Mutating a minibinder against a Mesorhizobium DUF4406 protein

The target was a DUF4406 domain-containing protein from an unclassified Mesorhizobium, represented by this sequence: MDAKVIYLAGPMRGYPEFNYPAFINAAHKLRLAGFMVLNPAEVNHHSSGIRACMTVDMAMICQQAEGIVLLPGWEGSSGARAEVALAECIGIPVKLISEVL

The starting design was a 93-residue minibinder: MSMTLKEYKELLEEAYENGDYDGELDVMKDFVKDYYEERGEEADLDALLDELKKEYPNFSFSYGIIGNKLYFLIYKNEDDEEPVRIVRLEADN

In silico complex, binder last:
Amino acid sequence: MDAKVIYLAGPMRGYPEFNYPAFINAAHKLRLAGFMVLNPAEVNHHSSGIRACMTVDMAMICQQAEGIVLLPGWEGSSGARAEVALAECIGIPVKLISEVL
Amino acid sequence: MSMTLKEYKELLEEAYENGDYDGELDVMKDFVKDYYEERGEEADLDALLDELKKEYPNFSFSYGIIGNKLYFLIYKNEDDEEPVRIVRLEADN
Repeated sequence: MDAKVIYLAGPMRGYPEFNYPAFINAAHKLRLAGFMVLNPAEVNHHSSGIRACMTVDMAMICQQAEGIVLLPGWEGSSGARAEVALAECIGIPVKLISEVL
Repeated sequence: MSMTLKEYKELLEEAYENGDYDGELDVMKDFVKDYYEERGEEADLDALLDELKKEYPNFSFSYGIIGNKLYFLIYKNEDDEEPVRIVRLEADN
């Protein structure tokens, strides 16, 4: 993956602890591999409500992301699917984490 | 008031006779817990990582703070795919 700044997308709602451990672990691994990681788990608290969270997340993607990396289970997440659609609209690559690590 | 990790480890090492993997992880967990509970939001977690790395150079560490919860991840080897221990701490209510 040629992108250096990547946004981490995946399921949060419906998972124990909003899947935070998986996001923290994935971000750590990607940072060790040399990526700059935009991690929504580290920026937003889901107690702020979905509109506030998505507003910040979409801004990170549009303003900073050079690509999106997907965690397992992303297909079942409406938020992750929306972020993939955004990436396609603005023309940045989308890859599974298994394709990058 | 604050003990270094080395001093803390020396105080607890007698409790972990065999020095097996669970013993070392328990020392690390207890130190992280005491460190964070003593300092709360004022904890310098980057300094905590540096202290742990000095005493346990074969291990790797990461953390994330989300809301009032600390997730502290311990890896046996730097290139391990998943942590061997996750320490979950909350600020007192």

All structures and outcomes described here were computed from models, and none was measured.

The site on the target was mostly helical, comprising Y20, P21, I24, N25, H28, K29 and A41, along with E17 in a loop. The binder covered it with three strands, which carried S62 and I66 on the first, Y71, L73 and Y75 on the second, and R88 on the third. A binder loop added backbone hydrogen bonds, from E78 and D80 to target K29 and from E81 to target N25. Every mutation was made in the binder, and each round built on the running best, which at first was the starting design.

Round 1. F61W and D80N were made together. F61, on the first strand, had only grazed target H28, while the backbone of D80 had hydrogen-bonded to target K29. With this pair, predicted binding came out weaker than for the starting design, which was kept. The variant could not be placed reliably on the target, so there were no new contacts to interpret, and neither mutation could be blamed alone.

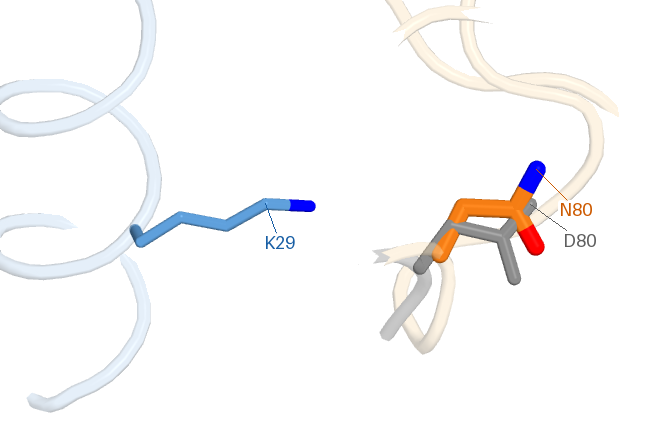
D80N is shown near target K29, with the old side chain in gray, the new one in orange and the target in blue. The close-ups each come from a single predicted structure, whose polar contacts are dashed; the description keeps to bonds found in a majority of the models.

Round 2. I66T put a smaller, more polar side chain where isoleucine had packed against target Y20, I24 and A41. The predicted outcome for engagement of the target was essentially no change, and the mutation was not carried forward. T66 still met Y20 and A41 but no longer reached I24, and binder E78 lost its backbone bond to target K29. Threonine branches at the same carbon as isoleucine, which may have preserved enough of the fit.

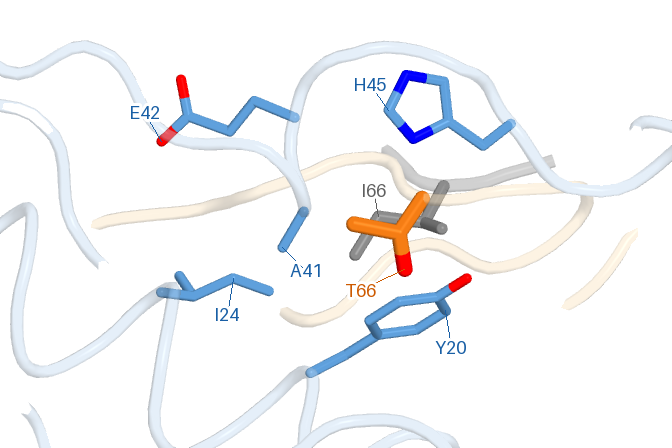
I66T is shown among target Y20, I24, A41, E42 and H45.

Round 3. I66M changed the same contact with target Y20, I24 and A41, while G67L replaced a loop glycine that had no lasting contact with the target. The pair weakened modelled binding and was dropped. No dependable bound arrangement emerged. Glycine permits backbone angles that leucine tolerates poorly, so the loop may have been strained, although the longer methionine could equally have been responsible.

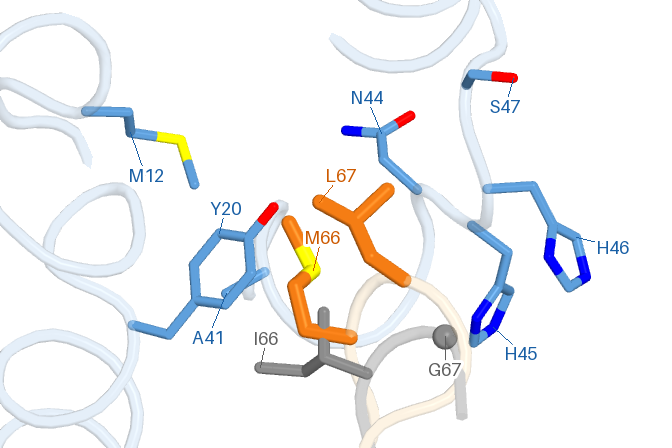
I66M and G67L are shown with target M12, Y20, A41, N44, H45, H46 and S47.

Round 4. I86K introduced a positive charge on the third strand, where isoleucine had only brushed target P21. Relative to the running best, predicted binding deteriorated sharply, and I86 stayed. The variant's position on the target was uncertain, and so slight an original contact did not explain so large a loss. One possibility is that isoleucine, which favors strands, helped hold the binding face in shape.

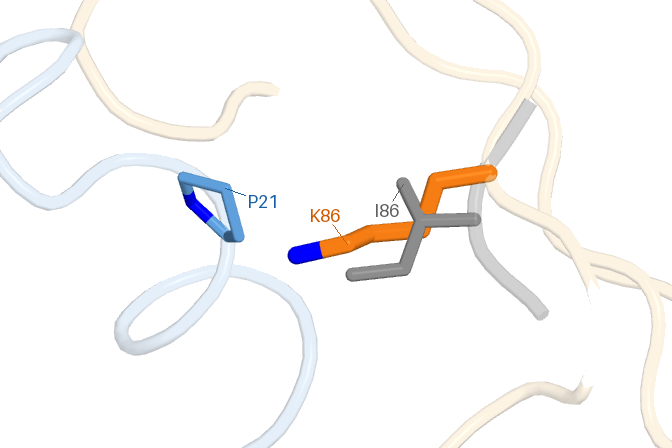
I86K is shown near target P21, with the variant superimposed on the earlier design's pose.

Round 5. K69F and R88F exchanged two positive side chains for aromatic rings. K69 had made no consistent contact, whereas R88 had lain against target E17 and formed a salt bridge with it. In comparison to the running best, this binder showed a loss of predicted affinity and was set aside. The model gave no trustworthy complex. Phenylalanine cannot pair with glutamate's charge, making the missing salt bridge a plausible cause, but R88F was not tested alone.

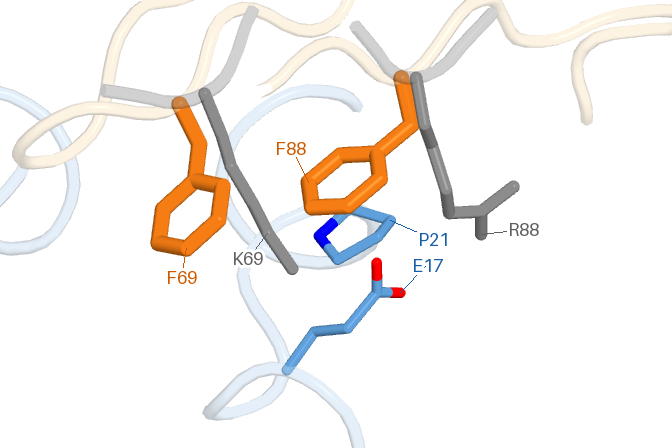
R88F and K69F are shown with target E17 and P21, with the variant overlaid on the earlier design's pose.

Round 6. D80S placed a small, neutral side chain at the loop position whose backbone had bonded to target K29. With D80S, computed binding came out stronger, and this design became the running best. S80 kept the bond, which needs no particular side chain, and binder E82 gained a hydrogen bond to target N25. Removing one charge from a very acidic loop may have let its neighbors settle more favorably against the target.

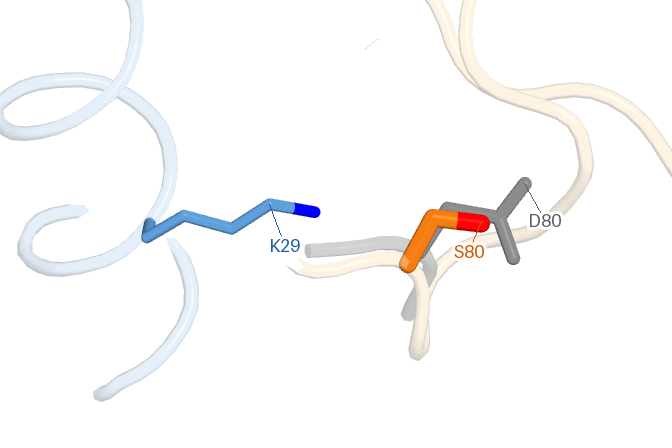
D80S is shown beside target K29.

Round 7. Y8R and S62F were added to the D80S design. Y8, in the binder's first helix, had no regular contact with the target, and S62 had rested against target H28. The predicted outcome for engagement was a loss, so the pair was discarded. Without a reliable complex, the two effects could not be separated. A position away from the interface, such as 8, could still have mattered by supporting the binder's fold.

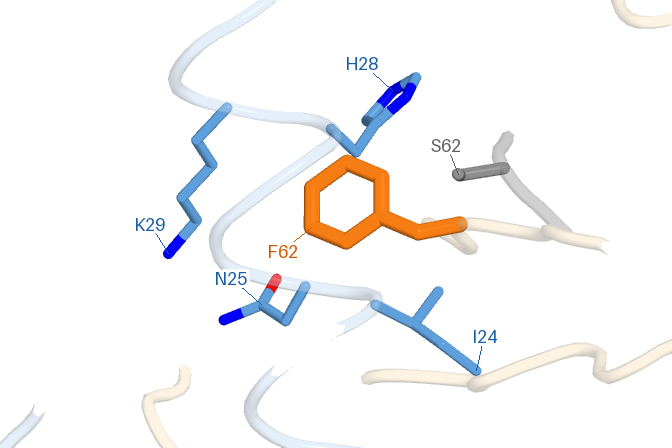
S62F is shown with target I24, N25, H28 and K29.

Round 8. I86M placed a flexible, nonpolar side chain at the position that had lightly touched target P21. The mutation greatly weakened predicted binding and was not kept. Again the binder had no well-defined placement. Since uncharged methionine and charged lysine both fared so poorly, charge alone was an unlikely explanation. Both lack isoleucine's branch near the backbone, suggesting that its shape mattered, though no contact demonstrated this.

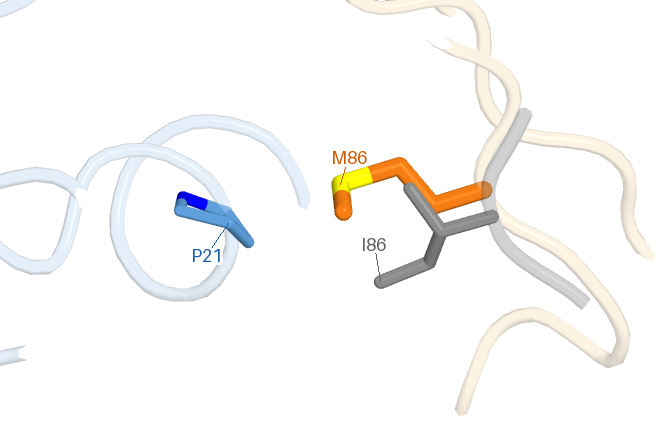
I86M is shown beside target P21.

Round 9. S60A was combined with K69F. In the running best, S60 had hydrogen-bonded to target H28, and K69 had made glancing contact with target E17. Relative to that design, modelled binding deteriorated, and neither mutation was retained. Neither new residue held a contact with the target. Binder Y71 also lost its hydrogen bond to target E17 and its packing against E17 and P21, while binder S62 gained a hydrogen bond to target N25 and binder L73 reached target P21. These scattered changes suggested that the sheet had shifted, giving up more than it gained.

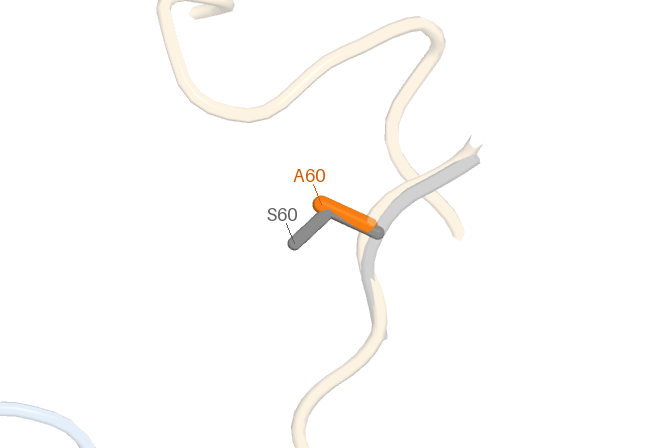
S60A is shown with the old binder laid onto the new pose and no target residue near enough to draw.

Round 10. S62F and L73F put aromatic rings on the first and second strands. S62 had touched target H28, and L73 had packed against target I24 and N25. In comparison to the running best, the binder carrying both showed a gain in predicted affinity, and they joined D80S in the new running best. Each ring kept the earlier contacts and added one, F62 with target I24 and F73 with target P21. Fuller coverage of this nonpolar patch probably outweighed two losses, the hydrogen bond from binder Y71 to target E17 and the packing of binder Y75 against target N25. The credit belonged to the pair, as neither was added alone.

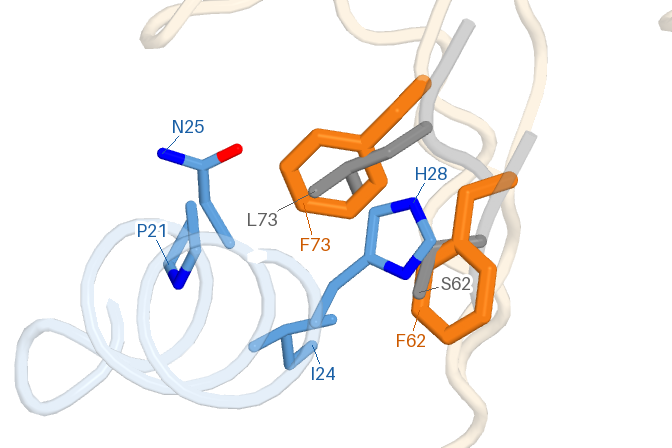
L73F and S62F are shown with target P21, I24, N25 and H28.

Round 11. E81D shortened an acidic loop residue whose backbone had hydrogen-bonded to target N25. With E81D, predicted binding came out about equal to the running best, which kept its glutamate. D81 made the same bond. That seemed consistent with an interaction carried by the main chain and a mutation that left the charge intact.

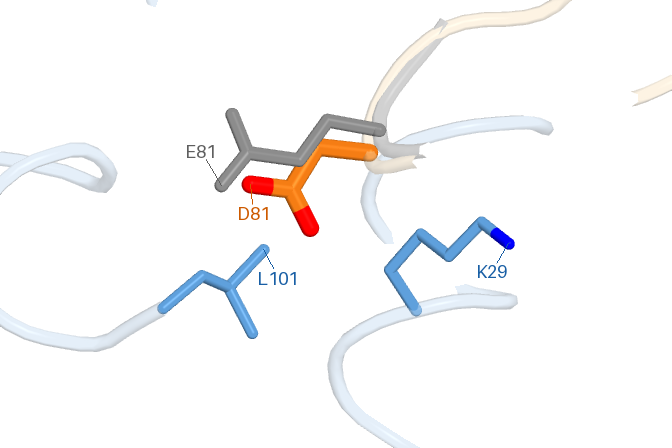
E81D is shown with target K29 and L101.

Round 12. Y71E and F73E replaced two rings on the second strand with glutamates. Y71 had lain across target E17, Y20, P21 and I24, and F73 across target P21, I24 and N25. The computed outcome for engagement was a large loss, and both rings stayed. No credible bound structure was obtained. The pair probably removed central packing while bringing negative charge to a largely nonpolar surface beside the target's acidic E17, though each mutation's share was unknown.

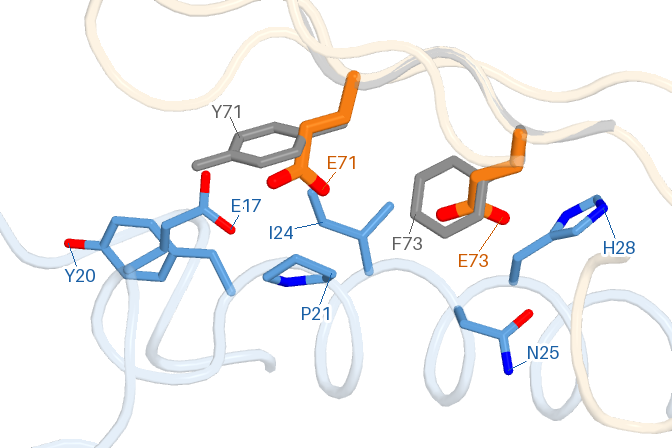
F73E and Y71E are shown with target E17, Y20, P21, I24, N25 and H28, with the variant superimposed on the earlier design's pose.

Round 13. F73M substituted a flexible chain for the ring that had covered target P21, I24 and N25. It left predicted binding roughly unchanged, so F73 remained. M73 reached the same residues, and binder Y75 and P83 both gained packing against target N25. Position 73 therefore appeared to need nonpolar bulk with enough reach, without strictly requiring an aromatic ring.

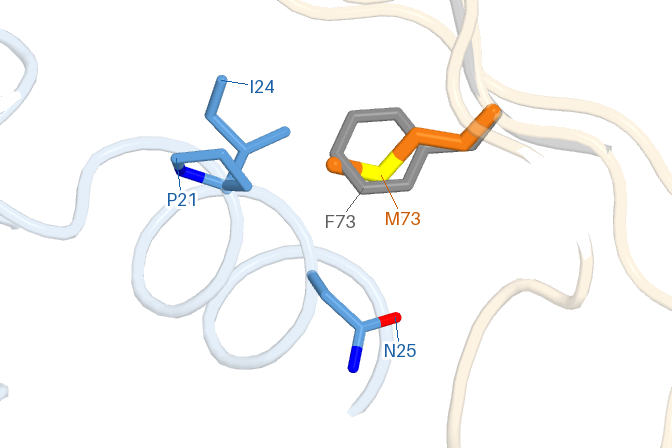
F73M is shown against target P21, I24 and N25.

Round 14. Y75W enlarged the aromatic residue that had hydrogen-bonded to target N25 and leaned on target H28 and K29. Relative to the running best, predicted binding deteriorated severely, and tyrosine was retained. W75 nevertheless kept all those interactions, and the only contact lost was the hydrogen bond from binder E82 to target N25. The larger ring may have disturbed the nearby loop, but the contacts did not fully explain the size of the drop.

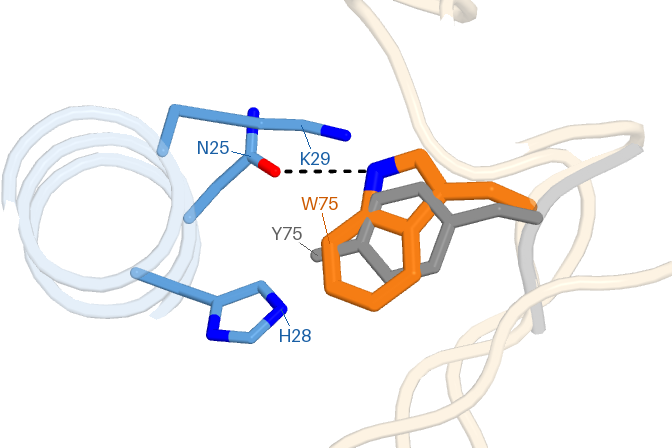
Y75W is shown with target N25, H28 and K29.

Round 15. F62D put a short, acidic side chain where phenylalanine had packed against target I24 and H28. In comparison to the running best, the variant showed a loss of computed affinity and was not adopted. D62 still touched H28 and even hydrogen-bonded to it, but no longer reached I24. Target K29 also lost its packing with binder Y75 and its bond to the backbone of binder S80. The new polar bond apparently could not repay these losses, perhaps because aspartate must shed favorable contacts with water to enter an interface.

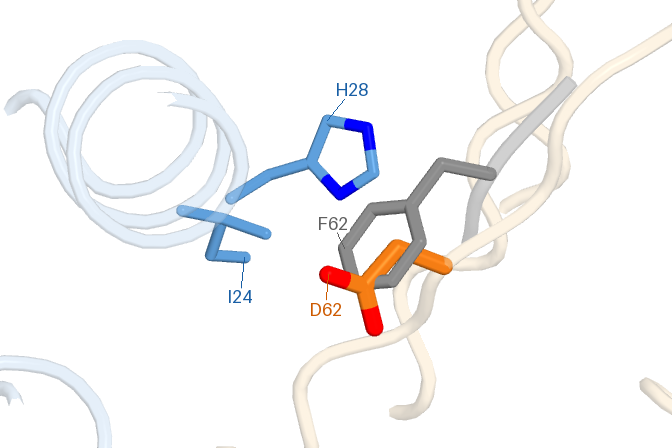
F62D is shown beside target I24 and H28.

Round 16. Y75Q exchanged tyrosine for a flexible amide at the position that had bonded to target N25 and packed against target H28 and K29. With Y75Q, predicted binding came out far weaker than for the running best, which stood. The model could not settle on a bound position. Glutamine can form hydrogen bonds and tryptophan offers a flat ring, yet neither had served, suggesting that tyrosine's particular size and hydroxyl placement suited this spot.

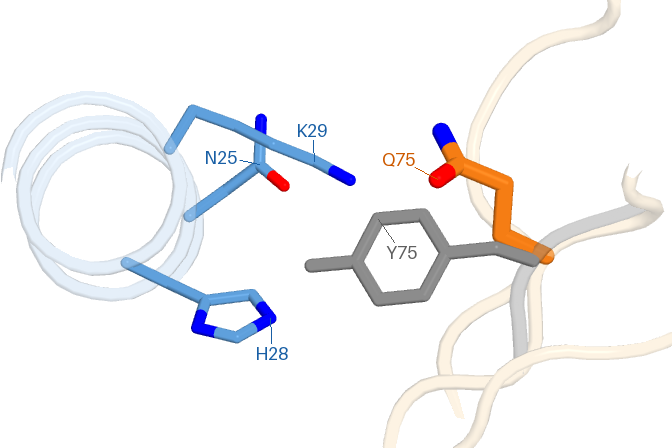
Y75Q is shown with target N25, H28 and K29, with the variant overlaid on the earlier design's pose.

Round 17. F62N replaced the ring lying against target I24 and H28 with a small, neutral amide. The predicted outcome for engagement was a loss, and F62 stayed. N62 touched only H28, although binder Y71 regained its hydrogen bond to target E17. Asparagine and aspartate had both given up I24, which pointed to lost nonpolar packing, more than charge, as their shared weakness.

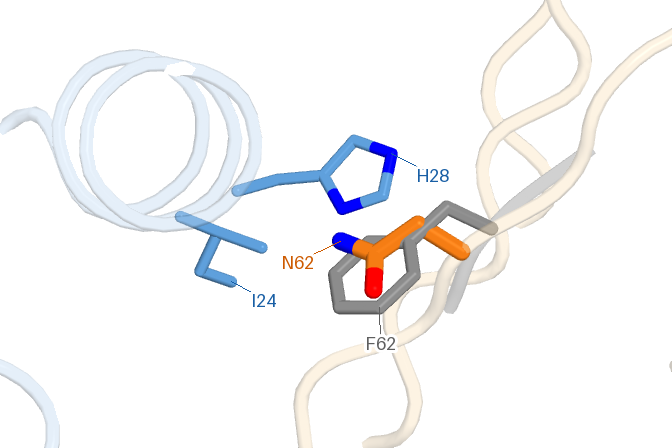
F62N is shown beside target I24 and H28.

Round 18. E81L placed a nonpolar side chain at the loop position whose backbone had bonded to target N25. The mutation strengthened predicted binding and was carried forward. L81 preserved that bond and also packed against L101, the last residue of the target sequence. Whereas aspartate had changed little here, leucine probably helped by adding a hydrophobic contact at the edge of the site.

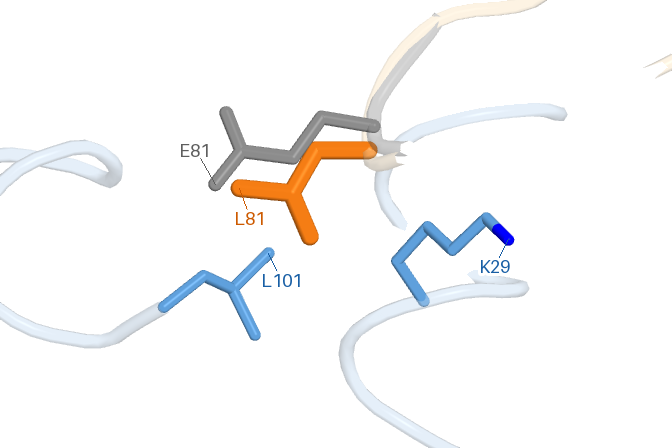
E81L is shown with target K29 and L101.

The best design overall came from round 18 and carried S62F, L73F, D80S and E81L. Its predicted binding was far better than that of the starting design, and its interface was modelled with confidence. Its sequence was: MSMTLKEYKELLEEAYENGDYDGELDVMKDFVKDYYEERGEEADLDALLDELKKEYPNFSFFYGIIGNKLYFFIYKNEDSLEPVRIVRLEADN

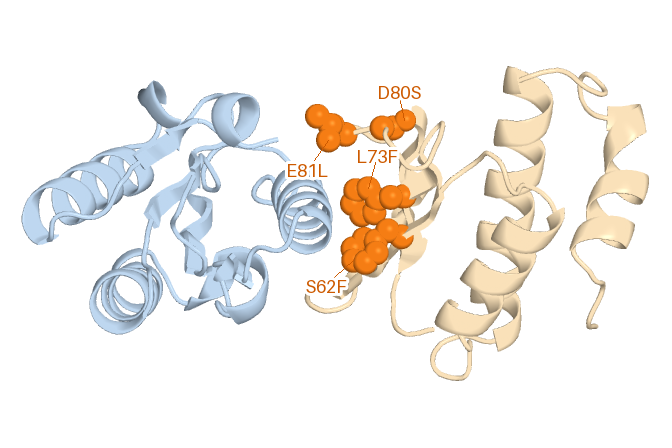
The whole final complex is shown with the target in pale blue, the binder in pale orange and the side chains that differ from the start as orange spheres.

Taken together, the predictions favored a binder sheet that covered target Y20, P21, I24 and H28 with nonpolar and aromatic side chains. Binder F62, Y71 and F73 formed its center, with methionine an equal alternative at 73. Binder I66 extended the contact to target A41, and threonine was tolerated there. Binder position 75 did best as tyrosine, bonding to target N25 while packing against H28 and K29, and binder R88 supplied a positive partner for target E17.

In the binder's loop, the predictions favored a small, neutral serine at 80 and a hydrophobic leucine at 81 facing target L101, with the backbone bonds to target K29 and N25 intact and binder E82 also bonding to N25. They argued against small polar residues at 62, paired acids at 71 and 73, tryptophan or glutamine at 75, and lysine or methionine in place of binder I86, however little that isoleucine touched the target.